User: The target is the bacterial ferric uptake regulation protein.

Target sequence: MKYETELTALADYLDGMGLKHTKQRDAILITFLESEEHVSAEQLYQEVRKESPNVGYTTVYRTLKLLVDAGFAQERRFDDGLTRYEIEHAHHDHLVCLKCGKIIEFKSELIEDTQEKIAVEYGFKVLRHRHELYGHCSNCDNPS

Starting minibinder: GEIDEEIEALEIELRSLREELRRIVRYYRRAIRRVRREQGGDKALIAELKQQLAILVRFKLRVIFQSLYELKEARREKRAQ

A model of the two together, with the target as the first chain:
């Protein structure tokens, strides 16, 4: 199965939350990952049914809400009045709180400049970078 | 060209992210088993390790999904050329 790592890790994550992993949820996720940039629950439902005809609309909707709640997707209302779902665009730099799970996305020109200097110094053409900083946010690090 | 180079970089990054996620899961599962054996199943420490694992898995999955989306978009751009 394509996306084996993702599906295995998602199953572990959901189990830790007390939610059952299902093959229907896998099919919905795979279809969503391969869909257009912005899809409605109805559009995704119709697409999922091509390969998994027994999947119900409610299951598709609930899976999308689960993905939004976990921070894997965003929902947006468009001018046609429909709510559509998409994967968030990539962010390169993150702060992650190991106590509450808060994720802060950042960009720093100082870091960008330093990376460029290092690349020149070591004769590197940098194609991509990603900074992940792990710690505790101020709410979690302040004893009462 | 530049789009081919971008696609290759994204494919390499995705492979690395998947490997890192697998290592994180293995590390924490081993740590939890060790605490159960060596410390009589210290429940507070086990809960802390499980929470850290859940946070890291959620974060890495988010990044992987975003990387998969970027790769899809880059491949679409190449086909349009």
């Amino acid at each position: 199965m394509k996306y084996e790592t993702e599906l295995t890790a998602l199953a572990d994550y959901l189990d830790g939350m007390g939610l059952k992993h299902t093959k229907q949820r896998d099919a919905i996720l795979i279809t969503f990952l391969e869909s257009e940039e912005h899809v409605s629950a109805e559009q995704l439902y119709q697409e999922v049914r091509k390969e998994s005809p027994n999947v119900g609309y409610t299951t598709v909707y609930r899976t999308l809400k689960l993905l939004v709640d976990a921070g894997f997707a965003q929902e947006r209302r468009f001018d046609d009045g429909l709510t559509r779902y998409e994967i968030e665009h990539a962010h390169h730099d993150h702060l992650v709180c190991l106590k509450c799970g808060k994720i802060i996305e950042f960009k720093s020109e100082l870091i960008e400049d330093t990376q460029e200097k290092i690349a020149v110094e070591y004769g590197f053409k940098v194609l991509r970078h990603r900074h992940e900083l792990y710690g505790h946010c101020s709410n979690c690090d302040n004893p009462s | 060209g530049e789009i081919d180079e971008e696609i290759e970089a994204l494919e390499i990054e995705l492979r690395s992210l998947r490997e890192e996620l697998r290592r994180i899961v293995r590390y924490y599962r081993r740590a939890i088993r060790r605490v159960r054996r060596e410390q009589g199943g210290d429940k507070a420490l086990i809960a802390e390790l499980k929470q850290q694992l859940a946070i890291l898995v959620r974060f890495k999955l988010r990044v992987i999904f975003q990387s998969l989306y970027e790769l899809k978009e880059a491949r679409r751009e190449k086909r349009a050329q």

All structures and binding effects here are computed, and none is measured. What do the binder substitutions V57→I and R62→I do?

Model: Together they are predicted to stabilize the complex, and this variant becomes the current lead. Both sit in the binder's second helix. I57 keeps valine's contact with target A9 and also reaches Y13. I62 gives up arginine's salt bridges to target E88 and E105, lying against G71 as well as F72. Branched nonpolar side chains seem to suit this patch, though neither substitution can be credited alone.

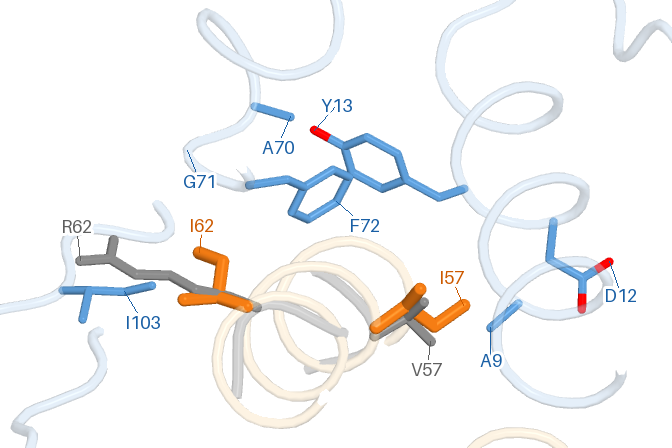
V57→I and R62→I near target A9, Y13, G71 and F72, with old side chains gray, new ones orange and target residues blue. Only one of the repeated predictions is pictured each time, with dashes for its possible hydrogen bonds; some don't hold up in repeat predictions, and the text doesn't count them.

User: What about V25→H with E73→H?

Model: Computed binding holds steady, so the lead stays. In the first helix, V25 only grazes target D12, whereas H25 hydrogen-bonds to it and touches T8. In the second, position 73 trades a faint contact with target H89 for a hydrogen bond to E37. Binder R29 loses its salt bridge to target D12, which may offset these gains.

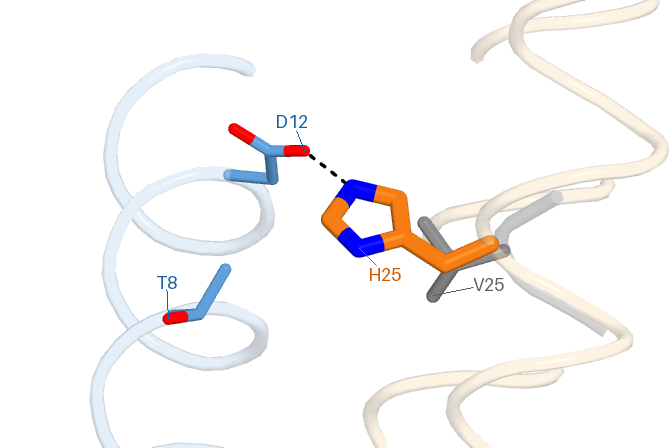
V25→H beside target T8 and D12.

User: How do R29→Y, I57→W and E70→Y fare?

Model: They are predicted to destabilize the complex greatly. The tyrosines remove salt bridges from binder R29 to target D12 and from binder E70 to target R128. W57 touches target A9 and D12 but no longer Y13. Lost charge pairing or excess bulk could be responsible.

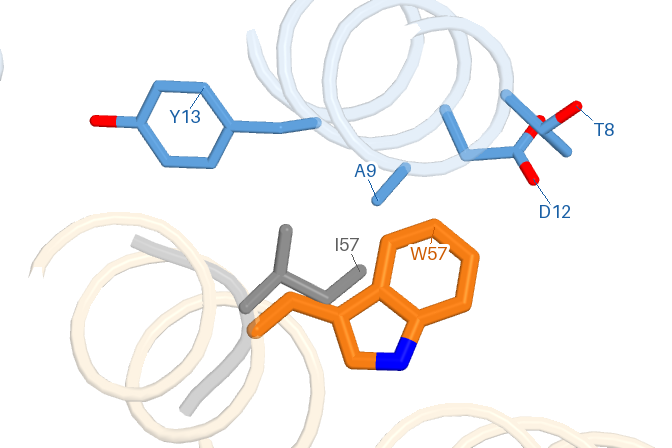
I57→W among target T8, A9, D12 and Y13.

User: And L10→M?

Model: It is predicted to be harmless, but offers no gain and is not kept. Leucine and methionine both rest against target R128 from the first helix, so either flexible or branched carbon seems to serve.

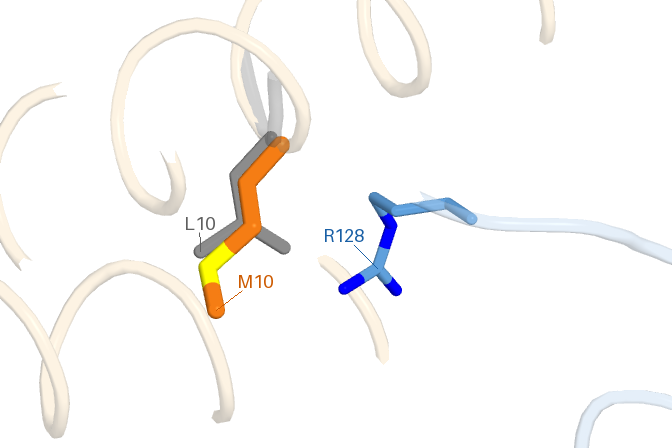
L10→M next to target R128.

User: What does E8→I do?

Model: Computed binding is essentially unchanged, and so is the lead. Neither side chain at this first-helix position makes steady contact with the target, which probably explains why removing the charge matters little.

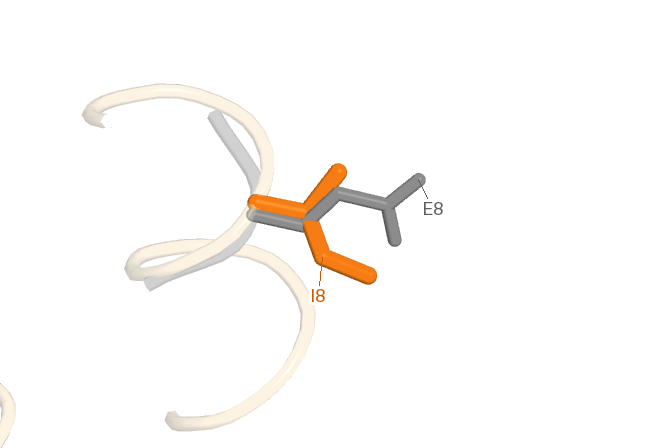
E8→I, with no target residue close enough to draw.

User: What happens with R58→F, I62→Q and Q66→S?

Model: Computed binding goes down sharply. F58 still touches target Y13, A70 and F72, but its ring cannot make arginine's hydrogen bonds to the backbone of target A70 and G101. Q62 loses contact with target G71, while S66 settles against target A90, which glutamine only brushes. The missing hydrogen bonds are a plausible cause, though this variant does not isolate them.

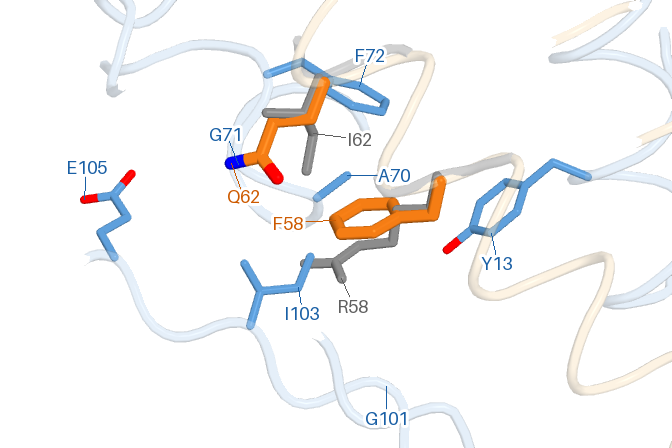
R58→F and I62→Q near target Y13, A70, G71, F72 and G101.

User: What about S16→E, R58→Y and L61→Y?

Model: This variant is level with the lead by the score and is not adopted. The binder takes a different pose, in which position 16, previously free, forms a salt bridge with target K65. Neither tyrosine holds a steady contact, so R58's interactions vanish, along with those of L61 with target E6, A9, L10 and F72. The tie therefore says little about whether tyrosines fit the original pose.

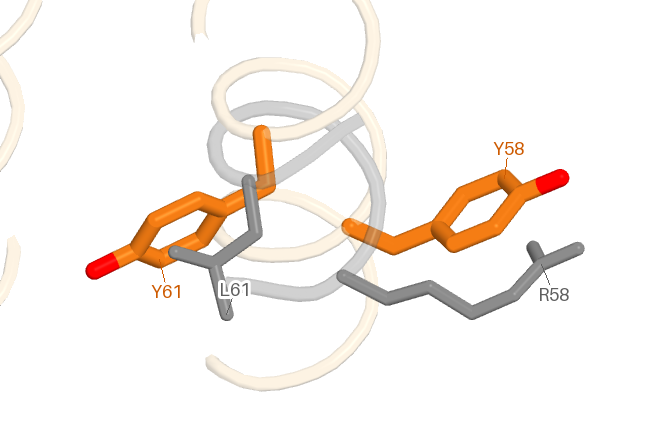
R58→Y and L61→Y, with the old binder laid onto the new pose and no target residue close enough to draw.

User: And R58→W by itself?

Model: It is predicted to be very harmful. No reliable pose emerges, so there are no new contacts to interpret. Tryptophan may be unable to replace arginine's combination of a slender chain and a tip that donates several hydrogen bonds.

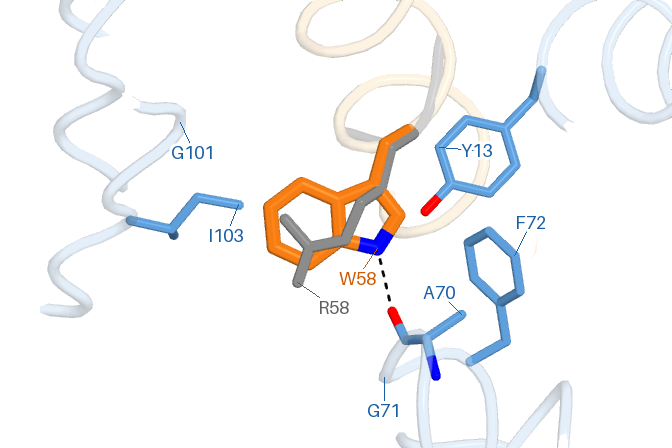
R58→W with target Y13, A70, F72 and G101.

User: How do A44→K and I55→V compare with the lead?

Model: Computed binding barely moves, and the lead stands. Both lie in the second helix, where position 44 has no steady target contact either way. The shorter V55 loses target K99 but keeps L98 and G101, apparently enough of that loop.

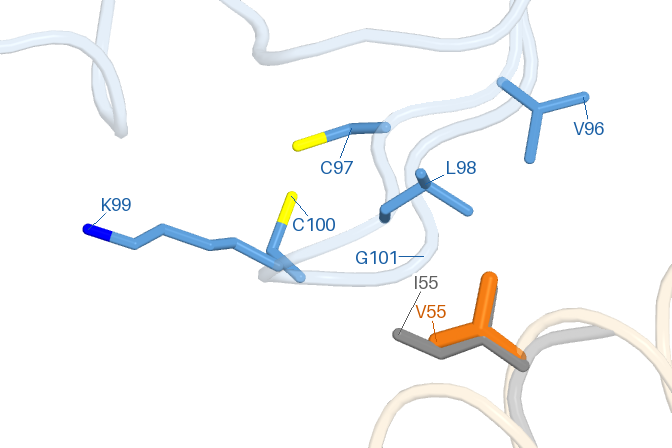
I55→V beside target L98, K99 and G101.

User: What comes of L10→D with R76→H?

Model: The pair is predicted to be neutral and is not carried forward. D10 turns a packing contact with target R128 into a salt bridge, but binder E13 and E70 lose theirs to the same arginine, suggesting that it merely changes partners. H76 also drops the bridge to target E36.

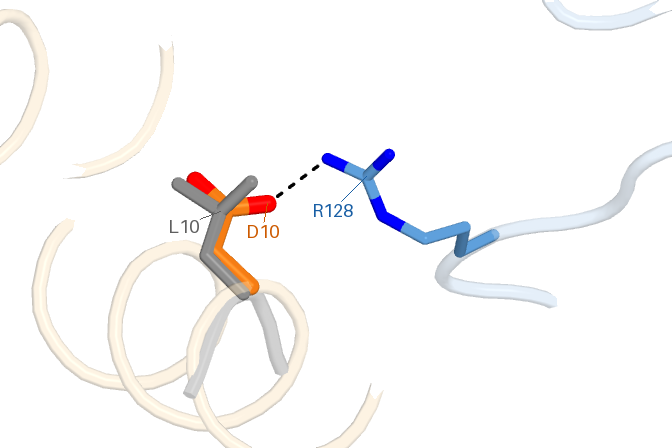
L10→D next to target R128.

User: And R18→K with L21→A?

Model: This variant is far inferior by the score. In the first helix, K18 preserves arginine's contact with target T5 and its salt bridge to E6. L21 covers target T5 and A9, whereas alanine scarcely reaches T5. Lost nonpolar packing is the likelier cause, although the two substitutions are not separated.

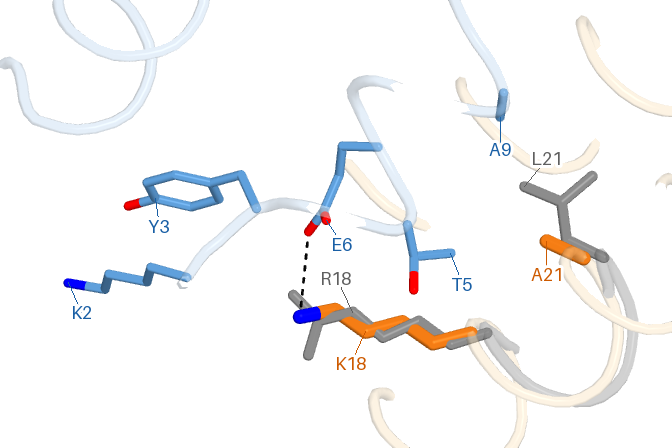
R18→K and L21→A near target T5, E6 and A9.

User: What does E13→R do?

Model: Computed binding goes up, making this the current lead. In the first helix, E13 pairs with target R128 and R130; arginine pairs with target E132 instead, despite lying near the positive R130. Elsewhere, binder E2 replaces E5 as the partner of target K125, binder K50 bridges to target D15, and binder L53 meets target D12. The benefit may come partly from this wider adjustment.

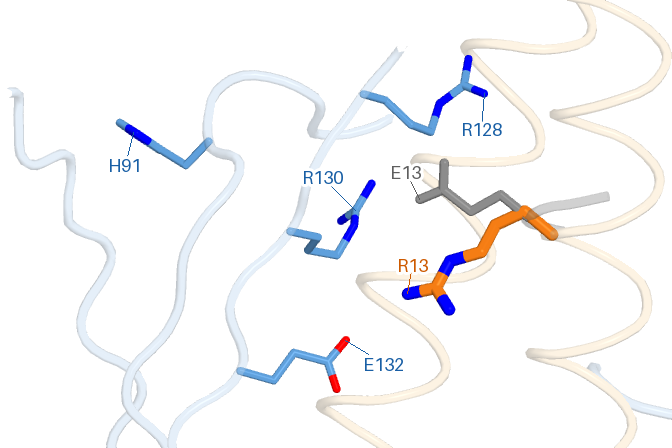
E13→R among target R128, R130 and E132.

User: How about R22→L and L68→F?

Model: They are predicted to destabilize the complex. Leucine cannot make R22's hydrogen bond to target T5. F68 keeps target Y3 and adds L33, but binder L61 loses target L10 and binder F65 loses target I87. The larger ring may disturb its neighbors, or the missing hydrogen bond may matter more.

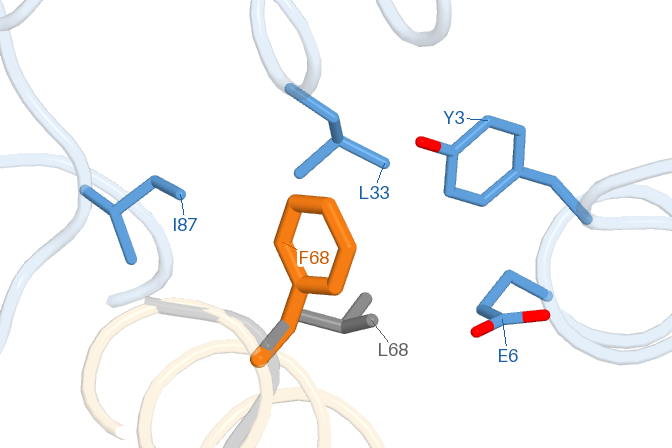
L68→F near target Y3, L33 and I87.

User: What about E8→I, R13→E and F59→V?

Model: The combination is superior by the score and becomes the current lead. I8 has no steady target contact, and the restored E13 trades target E132 for its earlier bridges to R128 and R130. In the second helix, V59 keeps target V96, I103 and E132 while giving up phenylalanine's contacts with H94 and Y134. Binder R58 now also reaches target I103.

Since E8→I alone is neutral and position 13 favors arginine in the earlier comparison, a smaller side chain against the target's strands is a plausible source of the gain. No variant isolates F59→V, however.

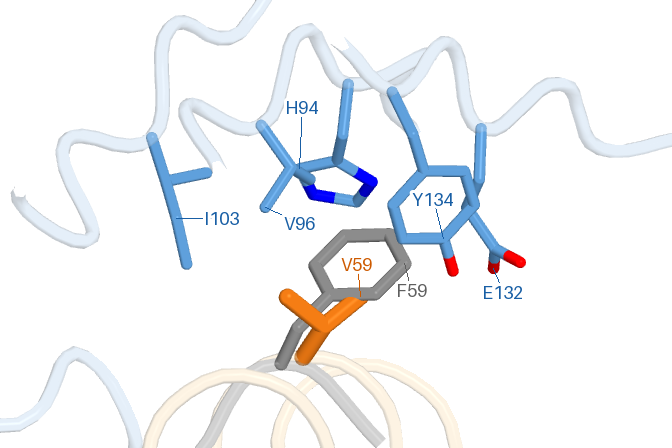
F59→V against target H94, V96, I103, E132 and Y134.

User: What happens with L56→P, F65→Y and L68→F?

Model: Computed binding goes down steeply. P56 loses leucine's contact with target Y134, and proline, lacking a backbone NH, may distort the second helix. Y65 keeps the same neighbors but brings a hydroxyl toward nonpolar target L29, L33, F72 and I87. F68 extends from target Y3 to E6 and L33. Any of the three could contribute.

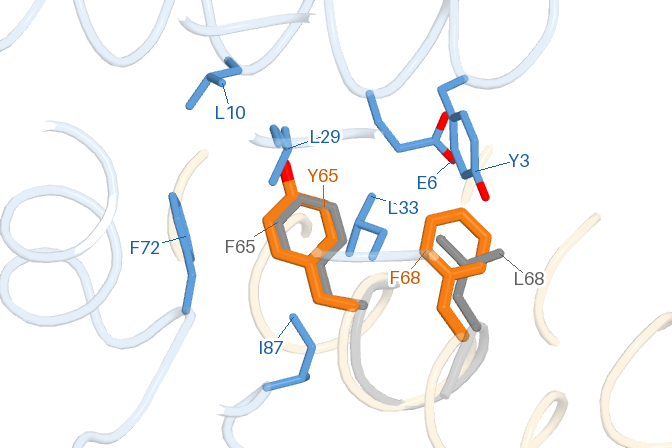
F65→Y and L68→F among target Y3, E6, L29, L33, F72 and I87.

User: And I55→G with E70→P?

Model: These are predicted to be strongly harmful. Glycine leaves no side chain to cover target L98 and G101, and proline removes the salt bridge to target R128. Binder R58 also loses its hydrogen bond to target G101. Both new residues tend to weaken helices, so the damage may extend to the second helix itself.

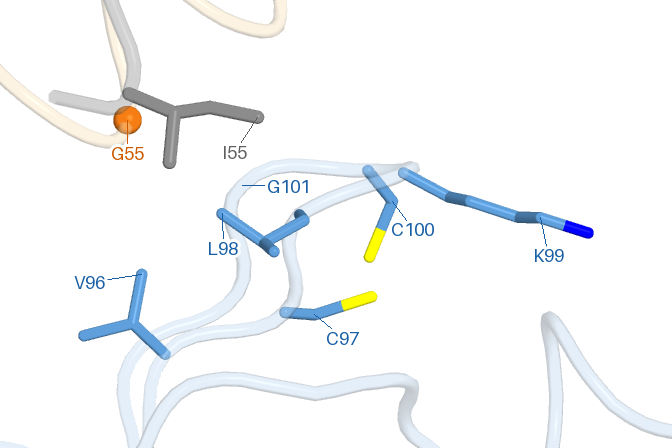
I55→G beside target L98, K99 and G101.

User: What does S67→D do?

Model: It ties with the lead by the score and is not kept. Serine's hydrogen bond to target R130 gives way to salt bridges with R128 and R130. The charges match, but binder V59 loses target E132 and binder R76 loses its bridge to target E37, perhaps cancelling the benefit.

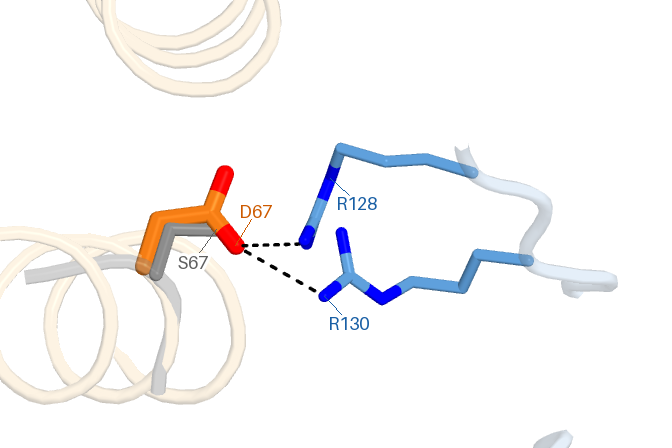
S67→D near target R128 and R130.

User: How does Y69→F fare?

Model: It is predicted to be harmless, leaving the lead in place. The hydrogen bond to target E37 disappears, but the ring touches that residue and stays against I87 and H89. The hydroxyl appears dispensable.

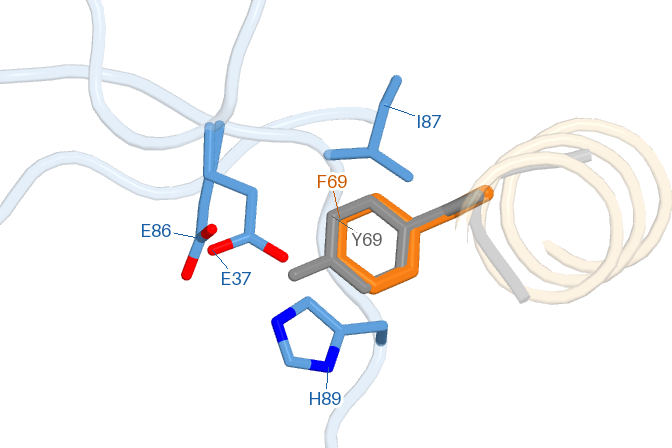
Y69→F beside target E37, I87 and H89.

User: And R58→F by itself?

Model: It is predicted to destabilize the complex severely. Phenylalanine still lies against target Y13, F72 and I103, but the backbone hydrogen bonds to A70 and G101 are gone. The binder also loses contacts with target D12 and D15. As this substitution comes alone, it supports the inference that aromatic packing cannot replace arginine's polar anchoring in this pose.

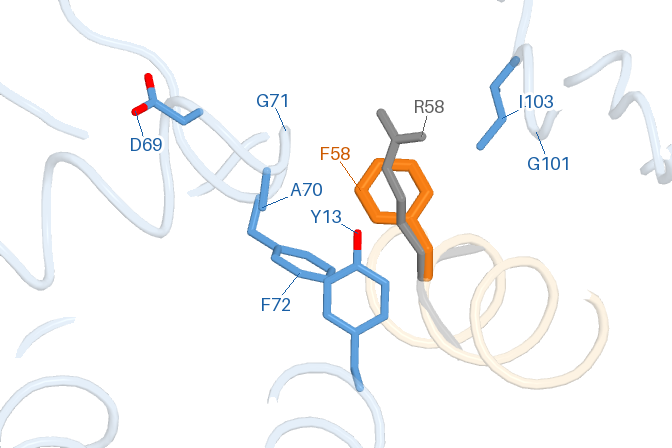
R58→F among target Y13, A70, F72, G101 and I103.

User: Which design is best overall?

Model: The lead carrying E8→I, V57→I, F59→V and R62→I, with position 13 back at glutamate. It is far superior to the start by the score, and its interface is predicted with confidence.

Final sequence: GEIDEEIIALEIELRSLREELRRIVRYYRRAIRRVRREQGGDKALIAELKQQLAILIRVKLIVIFQSLYELKEARREKRAQ

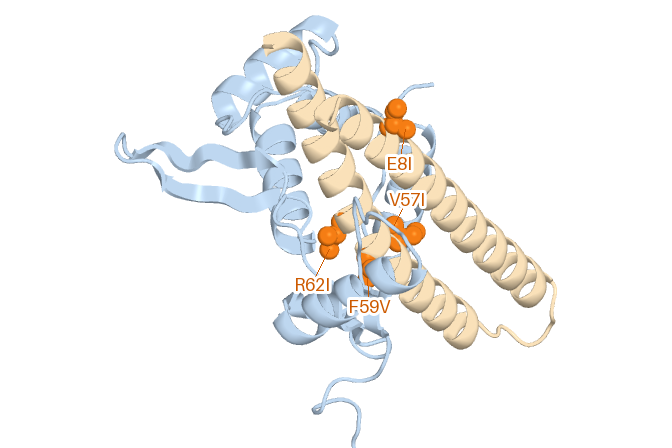
The whole final complex, with the target pale blue, the binder pale orange and side chains that differ from the start as orange spheres.

User: What does this target want from a binder?

Model: The predictions favor an interface carried mainly by the second helix. Binder R58 has the clearest support, lying against target Y13 and F72 while hydrogen-bonding to the backbone of A70 and G101. Around it, they favor branched nonpolar side chains: isoleucine or valine at 55 and, on evidence from combined substitutions, I57, V59 and I62. Binder L61 and F65 cover the nonpolar surface around target F72, and either tyrosine or phenylalanine serves at 69.

On the first helix, the predictions suggest keeping L21 against target T5 and A9. Binder R18, R29 and K50 meet target acids, while binder E13 and E70 meet target arginines. Position 13 also accepts arginine, and new salt bridges from 10 or 67 bring no computed gain.

They argue against aromatic residues at 58, which either lower computed binding sharply or come with a different pose. With less certainty about individual causes, they also disfavor proline or glycine in the second helix, tryptophan at 57, alanine at 21 and phenylalanine at 68.